User: The target is a response regulator transcription factor from the Terrabacteria group.

Target sequence: MMPQVFPELTDREREILNLIAQGYNNSDIAHRLVLSLKTVANHVSNIFSKLQVADRAQAIIRAREAGLGKE

Starting nanobody: QVQLVESGGGLVQAGGSLRLACIASGRTSSIAIVAWFRQAPGKEREFVAAIYWSTGSSYYGESVKGRFTISRDNAKNTVYLQMNRLKPEDTAVYFCAAVTLDLDSSDPDRYLFFWGQGTQVTVSS

Advisor: All structures and effects on binding here are computed predictions, with nothing measured in an assay.

User: Numbering sequentially along each chain, what does the binder change Tyr52Phe do?

Advisor: The predicted effect is neutral, so the starting design remains the running best. In CDR2, Tyr52 hydrogen-bonds to target Asp55 and rests against it and Gln58. Phenylalanine cannot be placed reliably, but the tie suggests that the hydroxyl adds little.

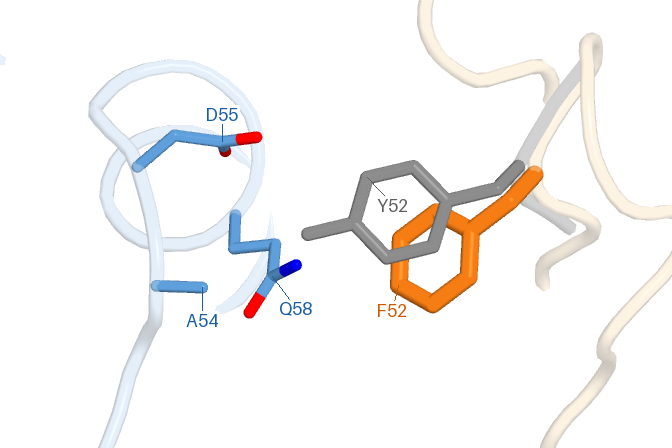
Tyr52Phe, with the old side chain gray, the new one orange, and target Ala54, Asp55 and Gln58 blue. Throughout, dashed lines are the polar contacts of just the one model drawn; the text counts only contacts that most of the models share.

User: What about Arg110His?

Advisor: It comes out about level and is not kept. Arg110 in CDR3 forms a salt bridge with target Asp28. The shorter, mostly uncharged histidine would hardly reproduce that, so the bridge may be dispensable, though the variant's pose is uncertain.

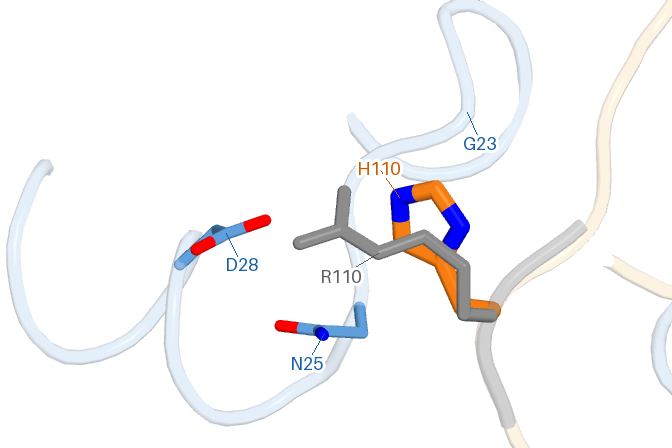
Arg110His beside target Gly23, Asn25 and Asp28.

User: And Val99Gly + Tyr111Phe?

Advisor: That is a predicted loss. Both CDR3 residues cover target Ala57 and Ile60, with Val99 also reaching target Ile61 and Tyr111 target Arg56. Glycine may leave a hydrophobic gap, but there is no dependable pose, and this variant cannot separate the changes.

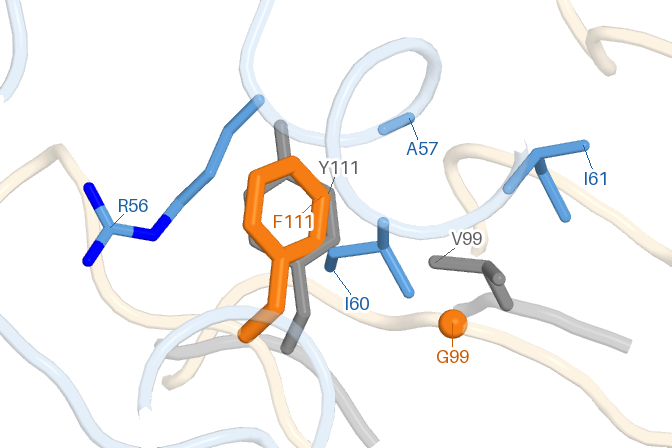
Val99Gly + Tyr111Phe near target Arg56, Ala57, Ile60 and Ile61.

User: How does Tyr52Trp fare?

Advisor: Predicted binding is essentially unchanged, and tyrosine stays. It is unclear how tryptophan would sit against target Asp55 and Gln58, but a bigger ring offers no apparent advantage in this setting.

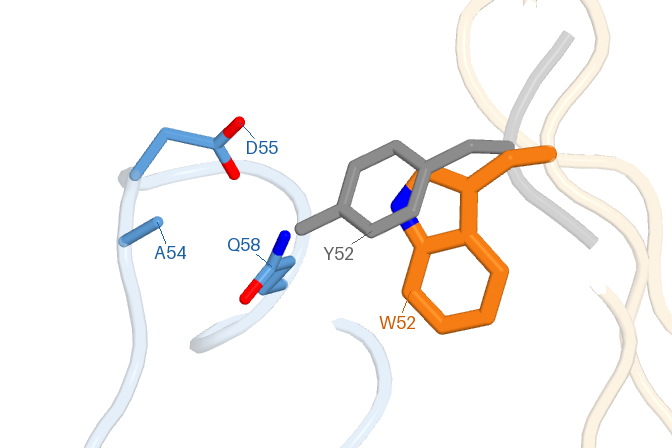
Tyr52Trp beside target Ala54, Asp55 and Gln58.

User: What happens with Tyr59Lys + Asp109Tyr + Tyr111Asn?

Advisor: The predicted effect is negative. In the running best, Tyr59 in CDR2 leans on target Ile61, the backbone of Asp109 in CDR3 hydrogen-bonds to target Arg56, and Tyr111 covers target Arg56, Ala57 and Ile60. Trading the rings at 59 and 111 for polar side chains may cost hydrophobic contact, although the new arrangement is unresolved.

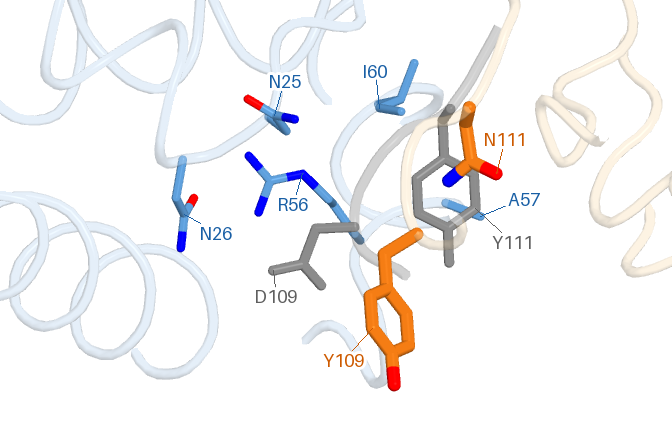
Asp109Tyr + Tyr111Asn overlaid on the earlier pose, with target Asn25, Arg56, Ala57 and Ile60.

User: And Tyr52Pro + Asp109Asn?

Advisor: The prediction is a tie, so neither is kept. Binder Pro52 gives up tyrosine's contacts with target Asp55 and Gln58. Binder Asn109 preserves the backbone hydrogen bond to target Arg56 and also meets target Asn25. Either the changes offset each other or neither matters much here.

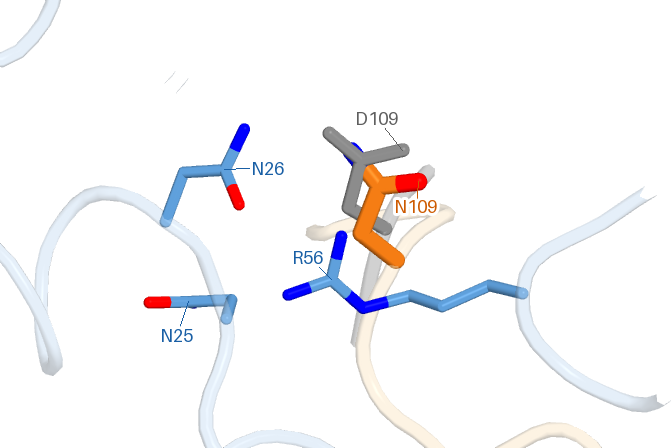
Asp109Asn beside target Asn25, Asn26 and Arg56.

User: What does Tyr52His + Val99Gly + Arg110Met give?

Advisor: It gives a predicted loss. The old side chains reach target Asp55, the patch around Ile60, and Asp28, respectively, while the new ones cannot be located with confidence. Since binder positions 52 and 110 tolerate other replacements, suspicion falls on Val99Gly, shared with an earlier loss but not isolated.

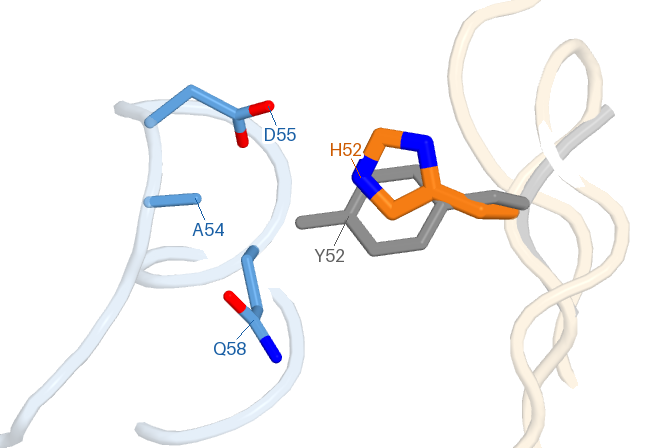
Tyr52His overlaid on the earlier pose, with target Ala54, Asp55 and Gln58.

User: How about Pro108Asp?

Advisor: The predicted effect is positive, making this the running best. Neither residue at this CDR3 position holds a lasting contact with the target, so local contacts do not explain it. In the binder's framework, Phe37 moves from target Arg64 to Ile61 and Glu65, and the Phe47 backbone gains a hydrogen bond to that glutamate. Binder Tyr111 leaves target Ala57. Removing proline's backbone constraint may let the binder settle differently.

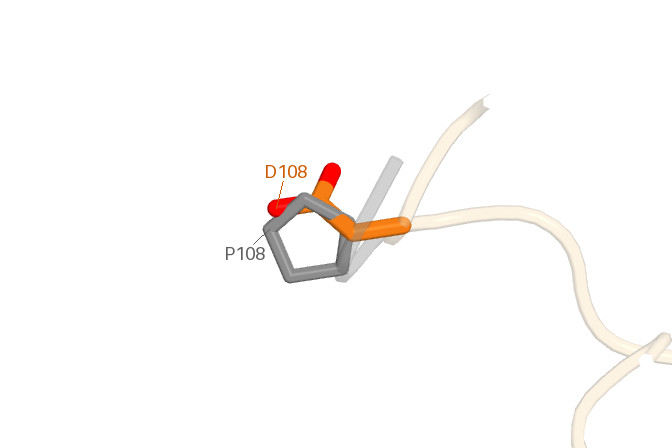
Pro108Asp, with no target residue near enough to be drawn.

User: What does Asp109Ile do on that background?

Advisor: It brings a predicted gain and is carried forward. Aspartate only grazes target Asn25 and Arg56 at this stage, and isoleucine just brushes that asparagine. However, neighboring binder Asp108 gains a hydrogen bond to the backbone of target Ser27. Removing one of two adjacent negative charges may help position the other.

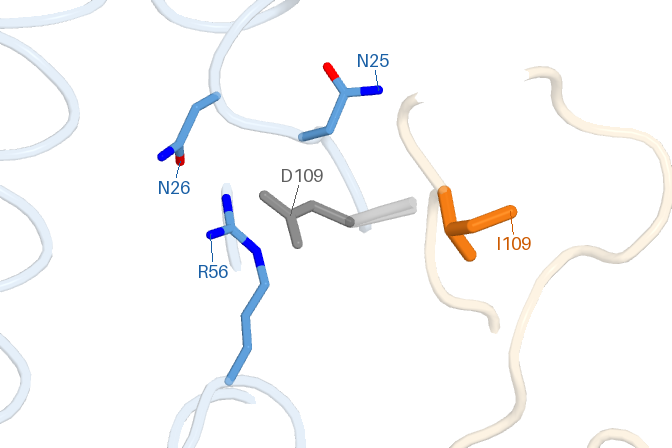
Asp109Ile beside target Asn25, Asn26 and Arg56.

User: And Val34Met + Tyr52Phe + Tyr59Arg?

Advisor: The predicted gain is large, and all three join the running best. The pose shifts. Binder position 52 trades hydrogen bonds to target Asp55 and Gln58 for ring contact with Ala57, Gln58 and Ile61. Where binder Tyr59 lay against target Gln58, arginine lies along Ile61 and Arg62 and forms a salt bridge with Glu65, despite the nearby positive charge of Arg62. Framework Glu44 pairs with target Lys70, while Phe37 returns to target Arg64. Position 34 in CDR1 makes no stable target contact either way.

Tyr52Phe alone is neutral in the starting design, so any benefit from it probably depends on context. No single change can take the credit.

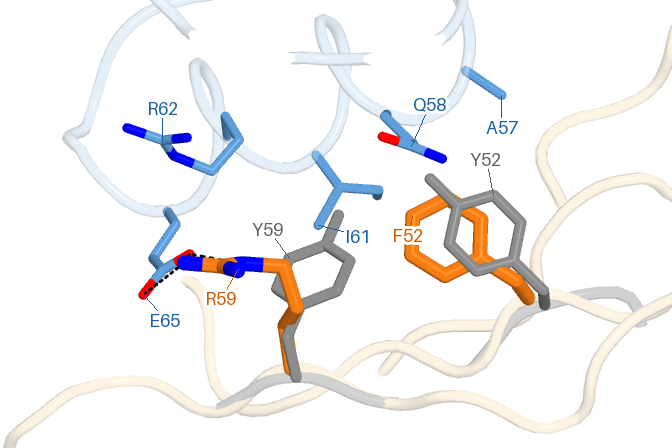
Tyr52Phe + Tyr59Arg near target Ala57, Gln58, Ile61, Arg62 and Glu65, with the old binder overlaid on the new pose.

User: What comes of Leu101Pro + Tyr111Phe?

Advisor: The pair has a positive predicted effect and is kept. Like tyrosine, binder Phe111 covers target Arg56, Ala57 and Ile60 and shares a main-chain hydrogen bond with target Gly23. Binder position 101 has no persistent target contact, while Ile109 loosens from target Arg56 and Phe113 from target Ile60. These contacts do not explain the gain. Proline might steady CDR3, or the ring might be easier to bury without its hydroxyl.

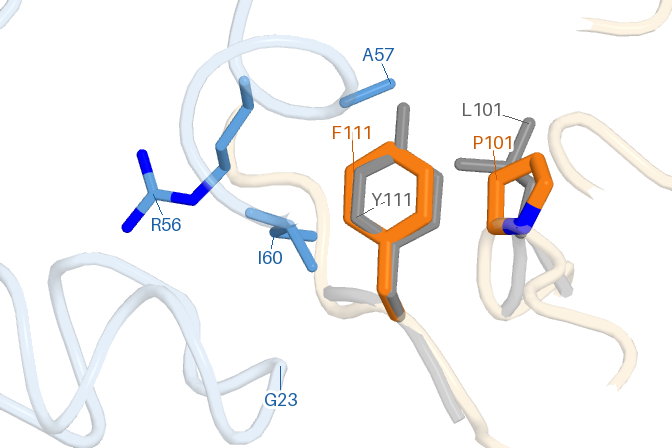
Leu101Pro + Tyr111Phe with target Gly23, Arg56, Ala57 and Ile60.

User: What about Ile33Ser?

Advisor: A large predicted loss follows. Ile33 in CDR1 nestles against target Ala57 and Ile61, whereas serine scarcely reaches the latter. Binder Glu44, Phe47 and Ala50 also lose contacts, and a new hydrogen bond from binder Ser54 to target Asp55 does not compensate. Serine is probably too small and polar for this hydrophobic patch.

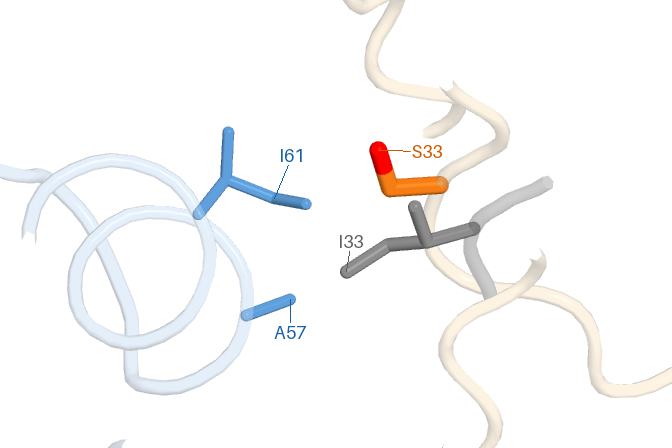
Ile33Ser beside target Ala57 and Ile61.

User: How does Arg59Phe compare with the running best?

Advisor: Its predicted effect is negative. Phenylalanine still meets target Ile61 but gives up Arg62 and the salt bridge with Glu65, and binder Phe47 loses its contact with target Ile61. A ring apparently cannot replace the charge pairing.

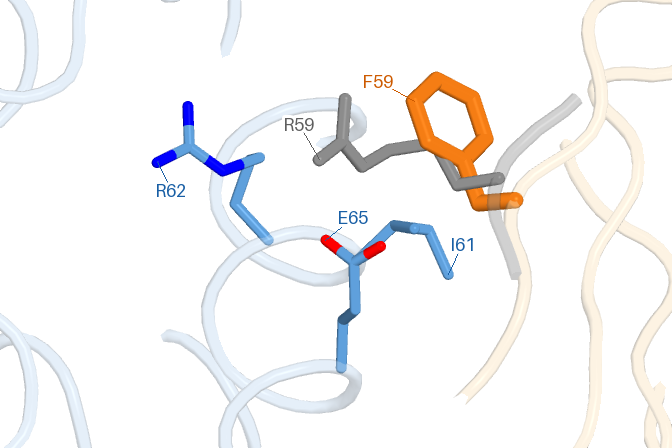
Arg59Phe beside target Ile61, Arg62 and Glu65.

User: And Arg59Leu?

Advisor: This too is a predicted loss, so arginine stays. Leucine only skims target Ile61, Arg62 and Glu65, although binder Phe113 regains target Ile60. Together with phenylalanine and the original tyrosine, this suggests that the site favors arginine's reach and charge over hydrophobic bulk.

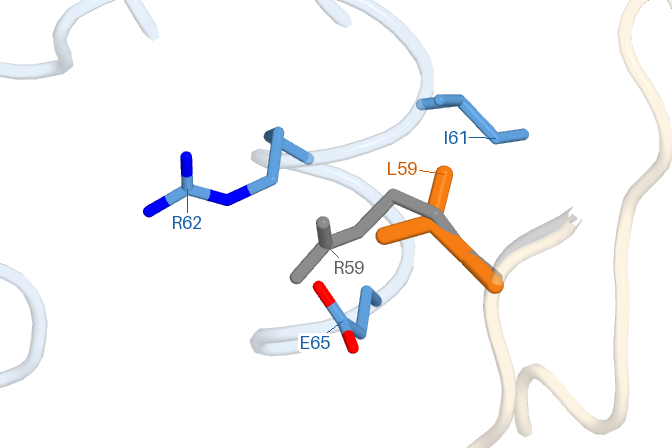
Arg59Leu beside target Ile61, Arg62 and Glu65.

User: What does Phe52Gly + Arg59Lys + Ile109Leu do?

Advisor: The predicted effect is strongly negative. No trustworthy pose emerges, but glycine removes the ring covering target Ala57, Gln58 and Ile61, and lysine, though still positive, may pair less well with target Glu65. Binder Ile109 has little direct contact to lose. The missing ring is a plausible cause, but it is not isolated.

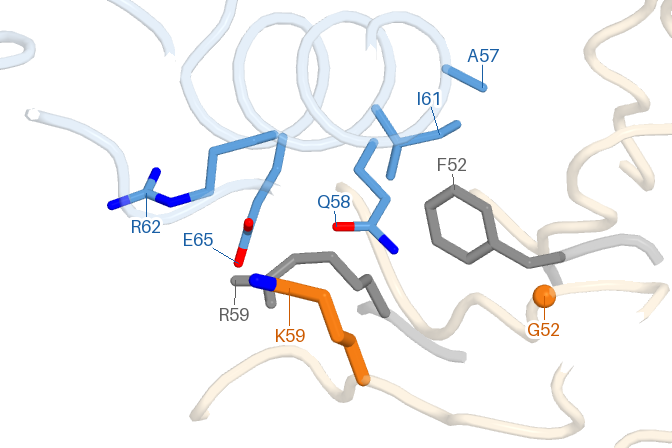
Phe52Gly + Arg59Lys near target Ala57, Gln58, Ile61, Arg62 and Glu65.

User: And Ala50Leu + Phe111Tyr + Phe113Tyr?

Advisor: The variant suffers a large predicted loss. In the running best, Ala50 in CDR2 sits against target Ile61, Phe111 covers target Arg56, Ala57 and Ile60, and Phe113 in CDR3 meets target Gln22 and Arg64. Leucine may crowd the interface, and the added hydroxyls may be costly to bury, but without a reliable pose both ideas are tentative.

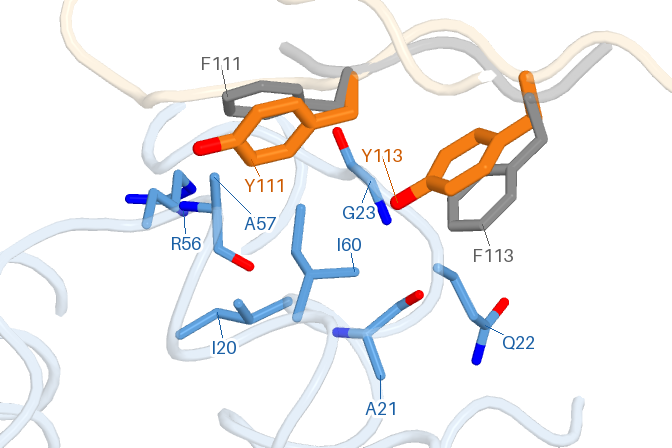
Phe111Tyr + Phe113Tyr overlaid on the earlier pose, with target Gln22, Gly23, Arg56, Ala57 and Ile60.

User: How about Phe52Trp + Ile109Thr + Phe111Tyr?

Advisor: Here the predicted effect is also strongly negative. Binder Trp52 keeps target Gln58 and Ile61 but loses Ala57, while binder Tyr111 retains phenylalanine's contacts. Binder Thr109 gains hydrogen bonds with target Asn26 and Arg56, and binder Asp107 replaces Asp108 at target Asn25. Meanwhile, binder Arg59 slips off target Ile61. The added polar contacts apparently fail to offset a poorer fit, though the blame cannot be divided among the changes.

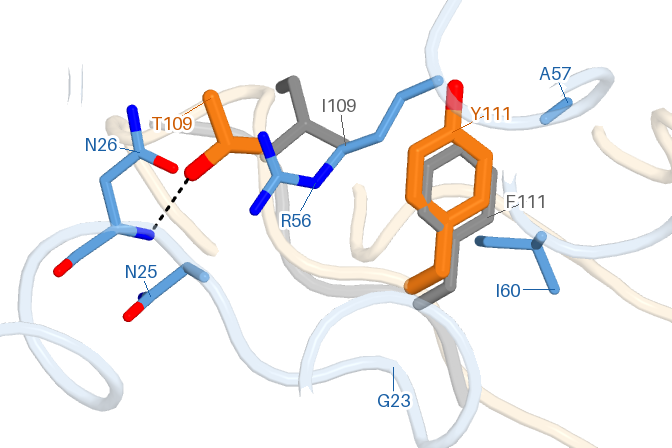
Ile109Thr + Phe111Tyr near target Gly23, Asn25, Asn26, Arg56 and Ile60.

User: Which design is best overall?

Advisor: It carries Val34Met + Tyr52Phe + Tyr59Arg + Leu101Pro + Pro108Asp + Asp109Ile + Tyr111Phe, with a large predicted gain over the start and a confidently modelled interface.

Final sequence: QVQLVESGGGLVQAGGSLRLACIASGRTSSIAIMAWFRQAPGKEREFVAAIFWSTGSSRYGESVKGRFTISRDNAKNTVYLQMNRLKPEDTAVYFCAAVTPDLDSSDDIRFLFFWGQGTQVTVSS

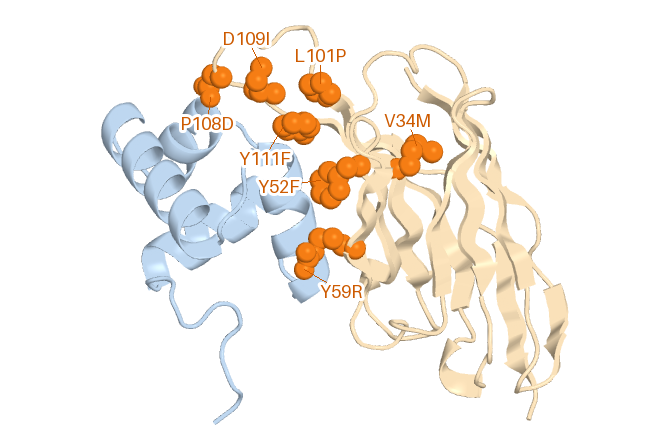
The final complex, with the target pale blue, the binder pale orange and side chains that differ from the start as orange spheres.

User: What does this target want from a binder?

Advisor: The predictions favor close hydrophobic cover of the target helix bearing Ala57, Ile60 and Ile61. The binder supplies aliphatic Ile33, the best supported by a single change, along with small Ala50 and the rings of Phe47, Phe52 and Phe111. Binder Phe37 and Phe113 extend that cover to target Arg64.

Around this patch, they favor complementary polar groups, especially a long, positive side chain at binder position 59 facing target Glu65. Binder Lys65 pairs with the same glutamate, Glu44 with target Lys70, and Arg110 with target Asp28, although Arg110 appears replaceable in the starting design. Binder Asp108 ends up hydrogen-bonding to target Asn25, Asn26 and Ser27, and beside it isoleucine is preferred to a second aspartate.

The predictions argue against a small polar residue at binder position 33 and hydrophobic replacements for Arg59. Less certainly, because those changes come in combinations, they disfavor glycine at 99, extra bulk at 50, tyrosine at 111 or 113, and glycine or tryptophan at 52 once phenylalanine lies against the helix.